# Reading the interface between a minibinder and CcmA

The target, bacterial CcmA, a protein involved in cell shape determination: MAKKDDFFKMGSQETVIGHTVKLKGNLKSQHDIVIDGELTGDIDSESTVTIGHGAIVSAGIKAKNVVISGNLEGDIDAEISVEITQTGKVLGNIKSASLSIDAGAFFEGQSSMKGTKEPPLKTAAEVQNKDNDIKPFFE

The starting 72-residue minibinder: GPNTKEIERDNGKLIFDEKDVKDEETKKLVEEIFDVLEELAKKQGGPIEVEVPKADYSTLKALYNFFKRLLQ

The site centred on target residues 13 to 29, a run of strands and loops. The binder's third strand lay alongside it, with Glu49 and Glu51 forming backbone hydrogen bonds to target Lys24 and Lys22. The binder's second helix rested on nonpolar target residues including Val16, Ile17, Leu23 and Leu27.

All structures and effects here came from computational prediction and may not reflect real binding. Each candidate was compared with the parent sequence, meaning the best design up to that point. Replacements always refer to the binder.

## 1. Ile48 to Ser, Val50 to Asn, Pro53 to Arg, Arg69 to Phe

Ile48 had grazed target Leu23, Lys24, Asn26 and Leu27, and Pro53 had grazed Thr20. Val50 had packed on target Leu23, and Arg69 on Gln13. The prediction was a large regression from the parent sequence. No reliable binding arrangement emerged. Making two nonpolar strand residues polar may have hurt, but the four effects could not be separated.

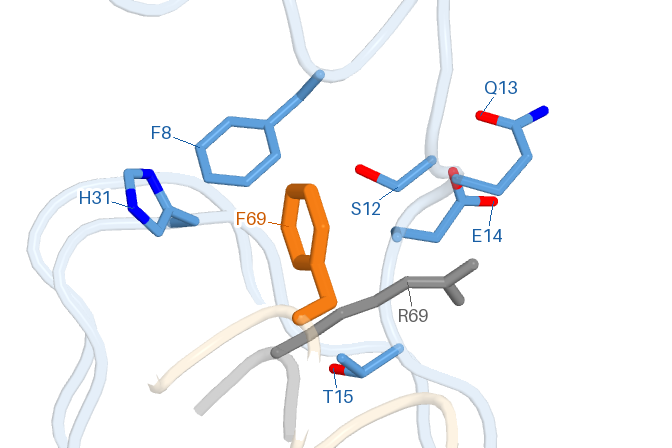
Arg69 to Phe, laid onto the earlier pose near target Gln13, Thr15 and His31, with the old side chain gray, the new one orange and target residues blue. Here and below, any dashes link polar atoms that lie close in one sampled model; the text follows the consensus of the predictions, so the two can differ.

## 2. Phe67 to Tyr

Phe67, in the second helix, had packed against target Leu23. With this replacement, predicted affinity fell sharply. The complex could not be modelled with confidence. Tyrosine adds only a hydroxyl, which probably found too little room or no hydrogen-bond partner beside the leucine.

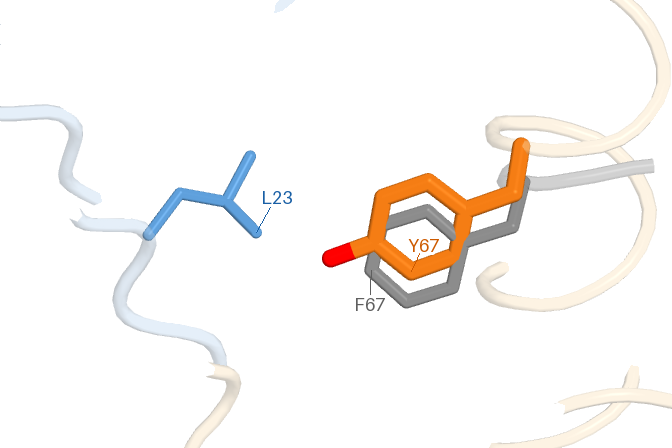
Phe67 to Tyr beside target Leu23.

## 3. Arg69 to Lys

Arg69, near the end of that helix, had rested on target Gln13. The lysine variant roughly kept its predicted affinity. Lys69 packed on target His31 instead, suggesting that arginine's particular contact was dispensable. The parent sequence stayed unchanged.

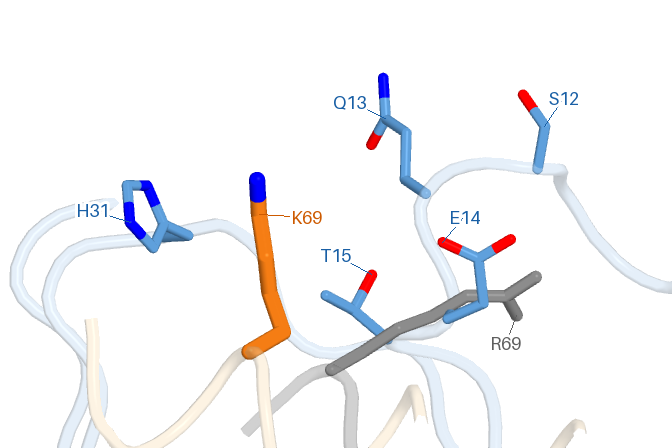
Arg69 to Lys near target Gln13 and His31.

## 4. Glu49 to Asp, Phe66 to Ile, Phe67 to Gln, Gln72 to Arg

Glu49 had paired with target Lys24, and Phe66 had covered target Thr15, Val16, Ile17, Leu27 and Ile35. Phe67 had met target Leu23, while Gln72 had brushed Gln30 and His31. The computed outcome was a large loss, with no dependable placement. A polar glutamine facing Leu23 was one plausible cause.

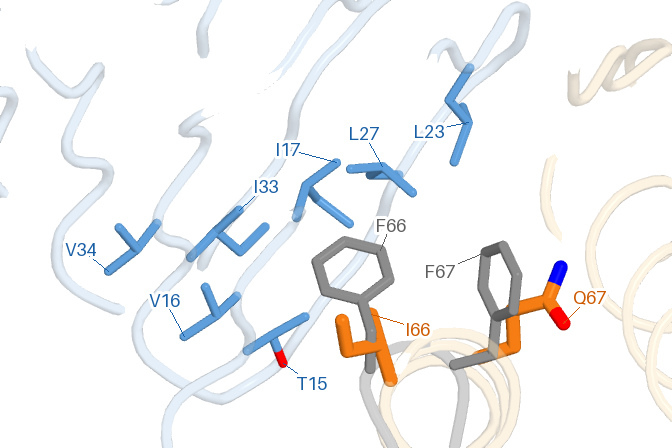
Phe66 to Ile and Phe67 to Gln near target Val16, Ile17, Leu23 and Leu27.

## 5. Pro47 to Glu, Leu63 to Tyr, Gln72 to Met

All three had made only light contact: Pro47 with target Lys24 and Gly25, Leu63 with Val21, and Gln72 with Gln30 and His31. Replacing them lowered predicted affinity greatly. The binder's position became uncertain. Losing proline's rigidity or enlarging helix residue 63 might have contributed, though the old contacts offered little explanation.

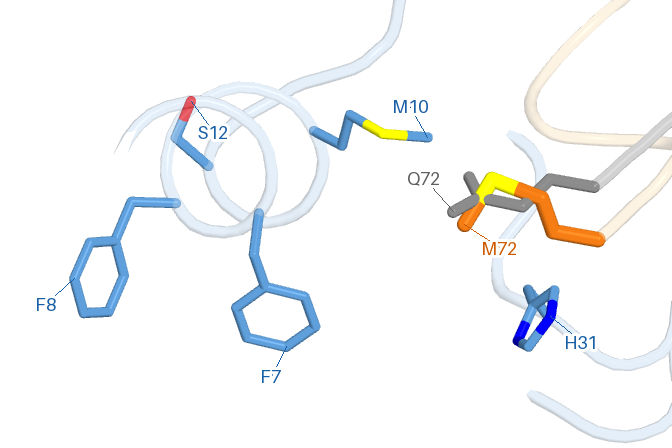
Gln72 to Met near target Phe7, Phe8, Met10 and His31.

## 6. Gly46 to Ser, Pro53 to Ser, Thr59 to Asp, Arg69 to Asn

Gly46 had lacked a steady partner. Pro53 and Thr59 had skimmed target Thr20 and Val21 respectively, and Arg69 had packed on Gln13. When these replacements were introduced, predicted binding improved, and the candidate became the parent sequence.

Ser53 formed hydrogen bonds with the backbone of target Thr20, including one from its own backbone. Ser46 brushed target Asn26, Asn69 brushed Gln13 and Thr15, and Asp59 had no steady contact. Binder Gln44 lost its hold on target Lys28. Unlike proline, serine has a backbone NH, so it may have extended the strand pairing, although its effect was not isolated.

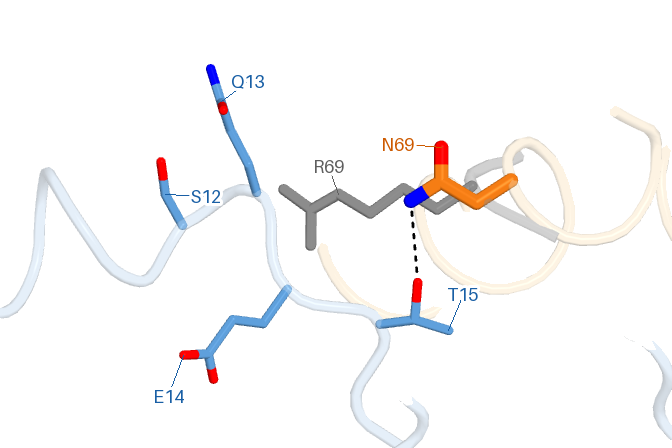
Arg69 to Asn near target Ser12, Gln13, Glu14 and Thr15.

## 7. Phe66 to Tyr

Phe66 had lain across target Thr15, Val16, Ile17, Leu27 and Ile33. The prediction was a regression from the parent sequence. Tyr66 kept every contact except Ile33. Its added hydroxyl probably suited this largely nonpolar patch poorly.

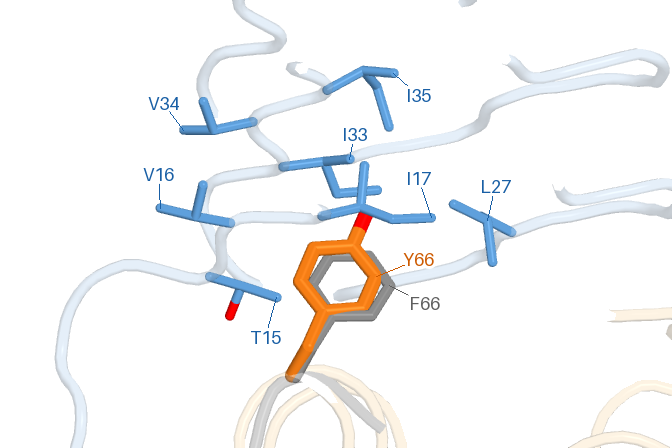
Phe66 to Tyr near target Thr15, Ile17, Leu27 and Ile33, with the old binder laid onto the new pose.

## 8. Thr4 to Tyr, Val50 to Ala, Glu51 to Tyr, Ser53 to Thr

Thr4 had made no steady contact, while Val50, Glu51 and Ser53 had engaged target Leu23, Lys22 and Thr20 respectively. With all four replaced, expected affinity dropped steeply.

Tyr4 still had no partner, and Ala50 only grazed target Lys22 and Leu23. Tyr51 kept the backbone bond but shifted its packing to target Lys24, and Thr53 retained just the backbone pairing with Thr20. Losing an acidic residue beside two lysines could have mattered.

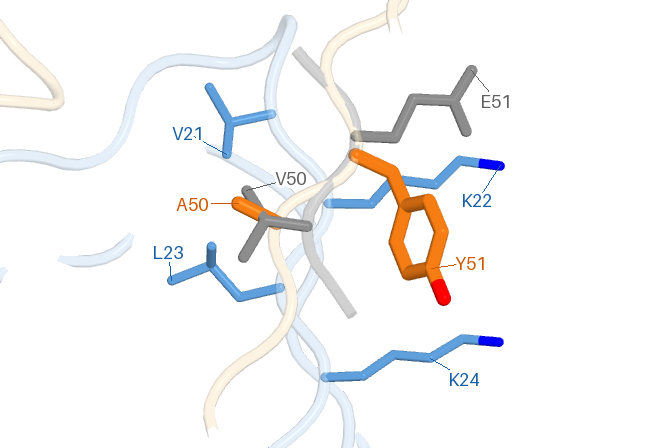
Glu51 to Tyr and Val50 to Ala along target Val21, Lys22, Leu23 and Lys24.

## 9. Glu49 to Asp

Glu49 had both packed on target Lys24 and bonded to its backbone. The aspartate variant had about the same predicted affinity and was not carried forward. The shorter side chain lost the packing, but the backbone bond survived, and binder Gln44 regained a bond to target Lys28. Side-chain length seemed unimportant here, making this replacement an unlikely sole cause of candidate 4's loss.

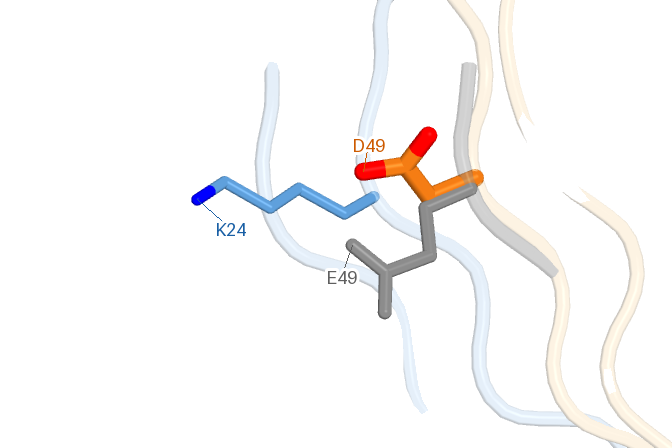
Glu49 to Asp beside target Lys24.

## 10. Lys54 to Arg, Leu63 to Glu, Leu70 to Phe

Lys54 had lightly touched target Thr20, while Leu63 had packed on Val21 and Leu70 on Ser29. The computed outcome was a heavy loss of engagement. No trustworthy arrangement was found. A charge against the valine or a bulky ring at position 70 could each have disturbed the helix's fit.

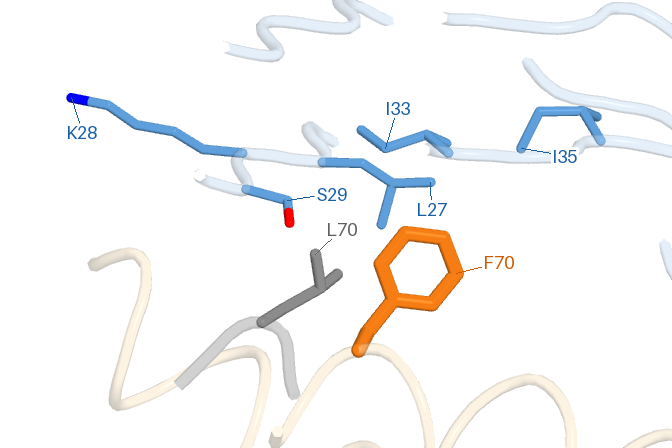
Leu70 to Phe near target Leu27, Ser29, Ile33 and Ile35.

## 11. Gln44 to Glu

Gln44, in the first helix, had made only glancing contact with target Asn26. Glutamate lowered predicted affinity. Glu44 packed on target Lys28, an apparently favorable meeting of opposite charges, so the contacts did not explain the decline.

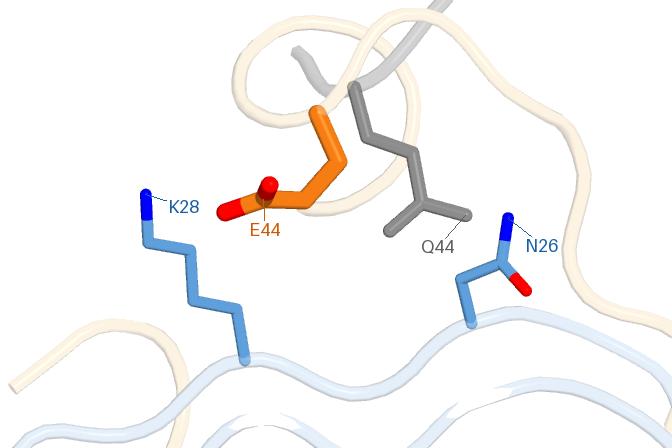
Gln44 to Glu near target Asn26 and Lys28.

## 12. Gln44 to Asn, Glu51 to Gln, Leu70 to Met

Gln44 had grazed target Asn26, Glu51 had paired with and packed on Lys22, and Leu70 had rested on Ser29. With these replacements, predicted binding declined severely.

Asn44 brushed target Asn26 and Lys28, Gln51 preserved both Lys22 contacts, and Met70 packed on Leu27 and Ile33. Little contact was lost, but as in candidate 8 the negative charge at position 51 was gone, a possible though unproven cause.

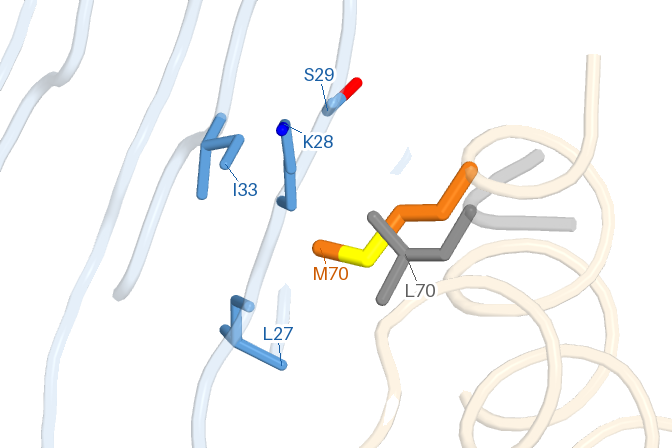
Leu70 to Met near target Leu27, Ser29 and Ile33.

## 13. Val50 to Ala

Val50, in the pairing strand, had packed against target Leu23. The prediction was an improvement, and this candidate became the parent sequence.

Ala50 only skimmed target Lys22 and Leu23. However, binder Phe66 now reached Leu23 and Gln44 bonded to the backbone of target Lys28, while Glu51 lost its packing on Lys22. The smaller side chain may have let the binder settle more comfortably. Candidate 8's loss therefore probably came from its other replacements or their combination.

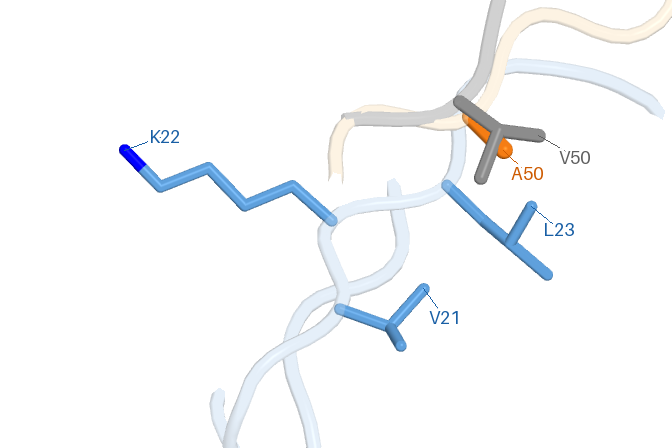
Val50 to Ala beside target Val21, Lys22 and Leu23.

## 14. Ala62 to Ser

Ala62, in the second helix, had just reached target Val16. With serine, expected affinity stayed about level, and the parent sequence was kept. Ser62 made the same faint contact. Binder Leu70 gained packing on target Ser29, while Phe66 lost Leu23 and Ile35. Position 62 seemed peripheral enough to tolerate a hydroxyl.

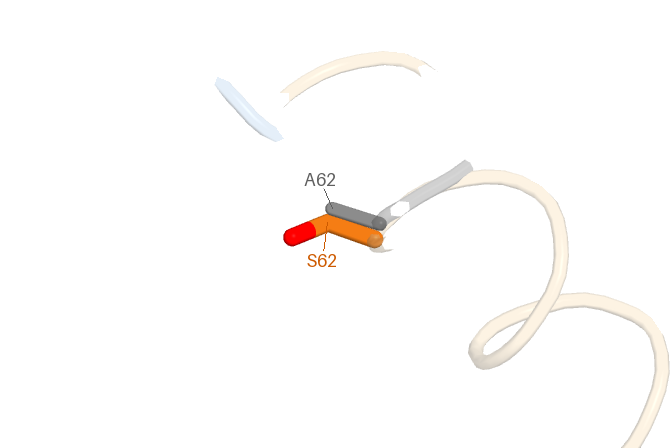
Ala62 to Ser, with no target residue close enough to be drawn.

## 15. Ala50 to Leu, Glu51 to Val, Ser53 to Thr, Leu63 to Tyr

Ala50 had skimmed target Lys22 and Leu23, Glu51 and Ser53 had paired with Lys22 and Thr20, and Leu63 had packed on Val21. This variant lost a great deal of predicted affinity.

Both backbone pairings survived. Leu50 packed on target Val21 and Leu23, while Thr53 and Tyr63 each added a hydrogen bond to Thr20. Yet binder Gln44 lost its bond to target Lys28, and Phe66 lost Leu23. These were the contacts gained with Ala50, suggesting that extra bulk undid that fit. The charge at position 51 had also been removed again.

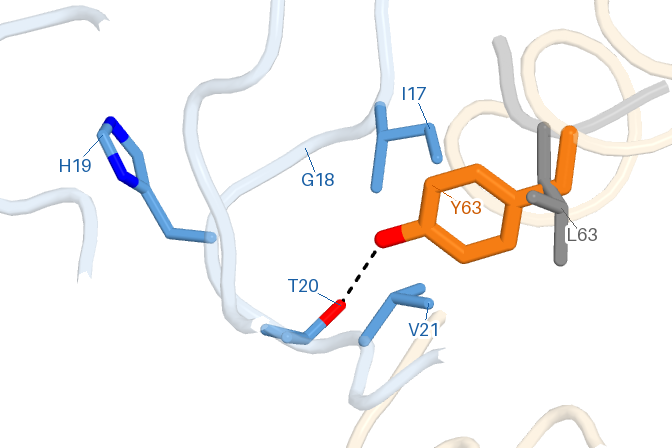
Leu63 to Tyr near target Ile17, Thr20 and Val21.

## 16. Gly12 to Ala, Glu32 to Leu, Phe66 to Gly

Gly12, in the second strand, and Glu32, in the first helix, had lacked steady contacts. Phe66 had spanned target Thr15, Val16, Ile17, Leu23, Leu27 and Ile35. The computed outcome was an improvement, and all three replacements were kept.

Ala12 and Leu32 still had no steady partners. Gly66 gave up the ring's packing and made a backbone hydrogen bond to target Thr15. Binder Gln44 lost a bond to target Asn26, and Asn69 and Leu70 lost packing on target Thr15 and Ile33 respectively. Removing the ring may have let the helix approach more closely, but the other two replacements could have helped through the binder's own fold.

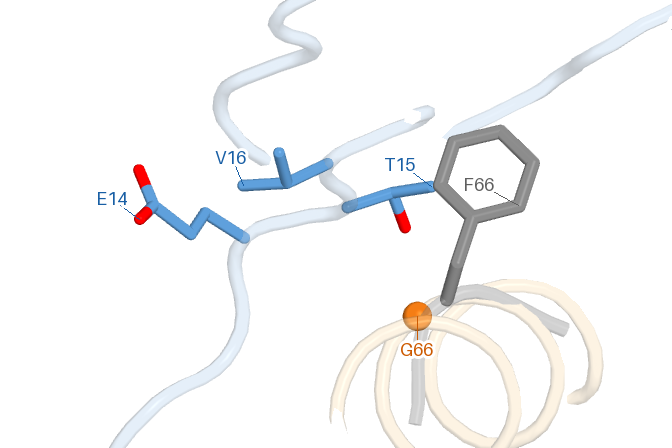
Phe66 to Gly near target Glu14, Thr15 and Val16, with the old binder laid onto the new pose.

## What the predictions favored against CcmA

Candidate 16 was the best design overall: GPNTKEIERDNAKLIFDEKDVKDEETKKLVELIFDVLEELAKKQGSPIEAEVSKADYSDLKALYNGFKNLLQ

It combined the replacements from candidates 6, 13 and 16. Its predicted binding was far better than the start's, and its interface was modelled with confidence.

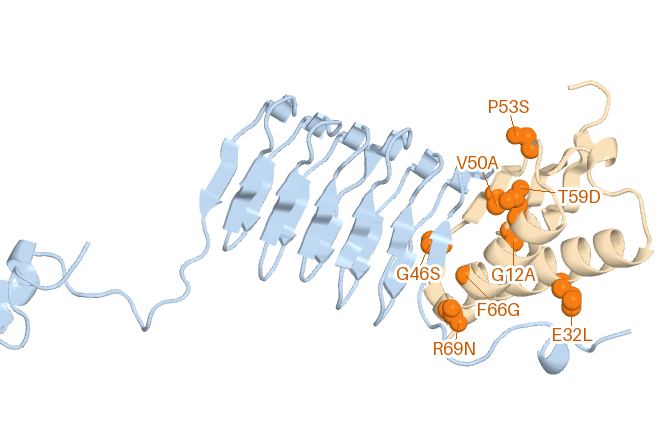
The final complex, with the target pale blue, the binder pale orange and side chains that differ from the start as orange spheres.

The predictions favored a binder strand pairing through positions 49, 51 and 53 with the backbone of target Lys24, Lys22 and Thr20. Glutamate or aspartate served at 49, and small alanine outperformed valine at 50. Glu51 and Ser53 were favored too, though only on evidence from grouped replacements.

Beyond the strand, Ala55 and Asp59 packed on target Thr20. The helix supplied nonpolar side chains, with Leu63 on target Val21, Phe67 on Leu23 and Leu70 on Thr15. Gly66 bonded to target Thr15, while polar Asn69 bonded to the backbone of Ser12 and Glu14 and packed on Gln13.

The clearest things to avoid were tyrosine at 67 or 66 and glutamate at 44, each predicted to weaken binding on its own. More tentatively, the predictions disfavored bulk at 50, a neutral residue at 51, and replacing leucine at 63 or 70.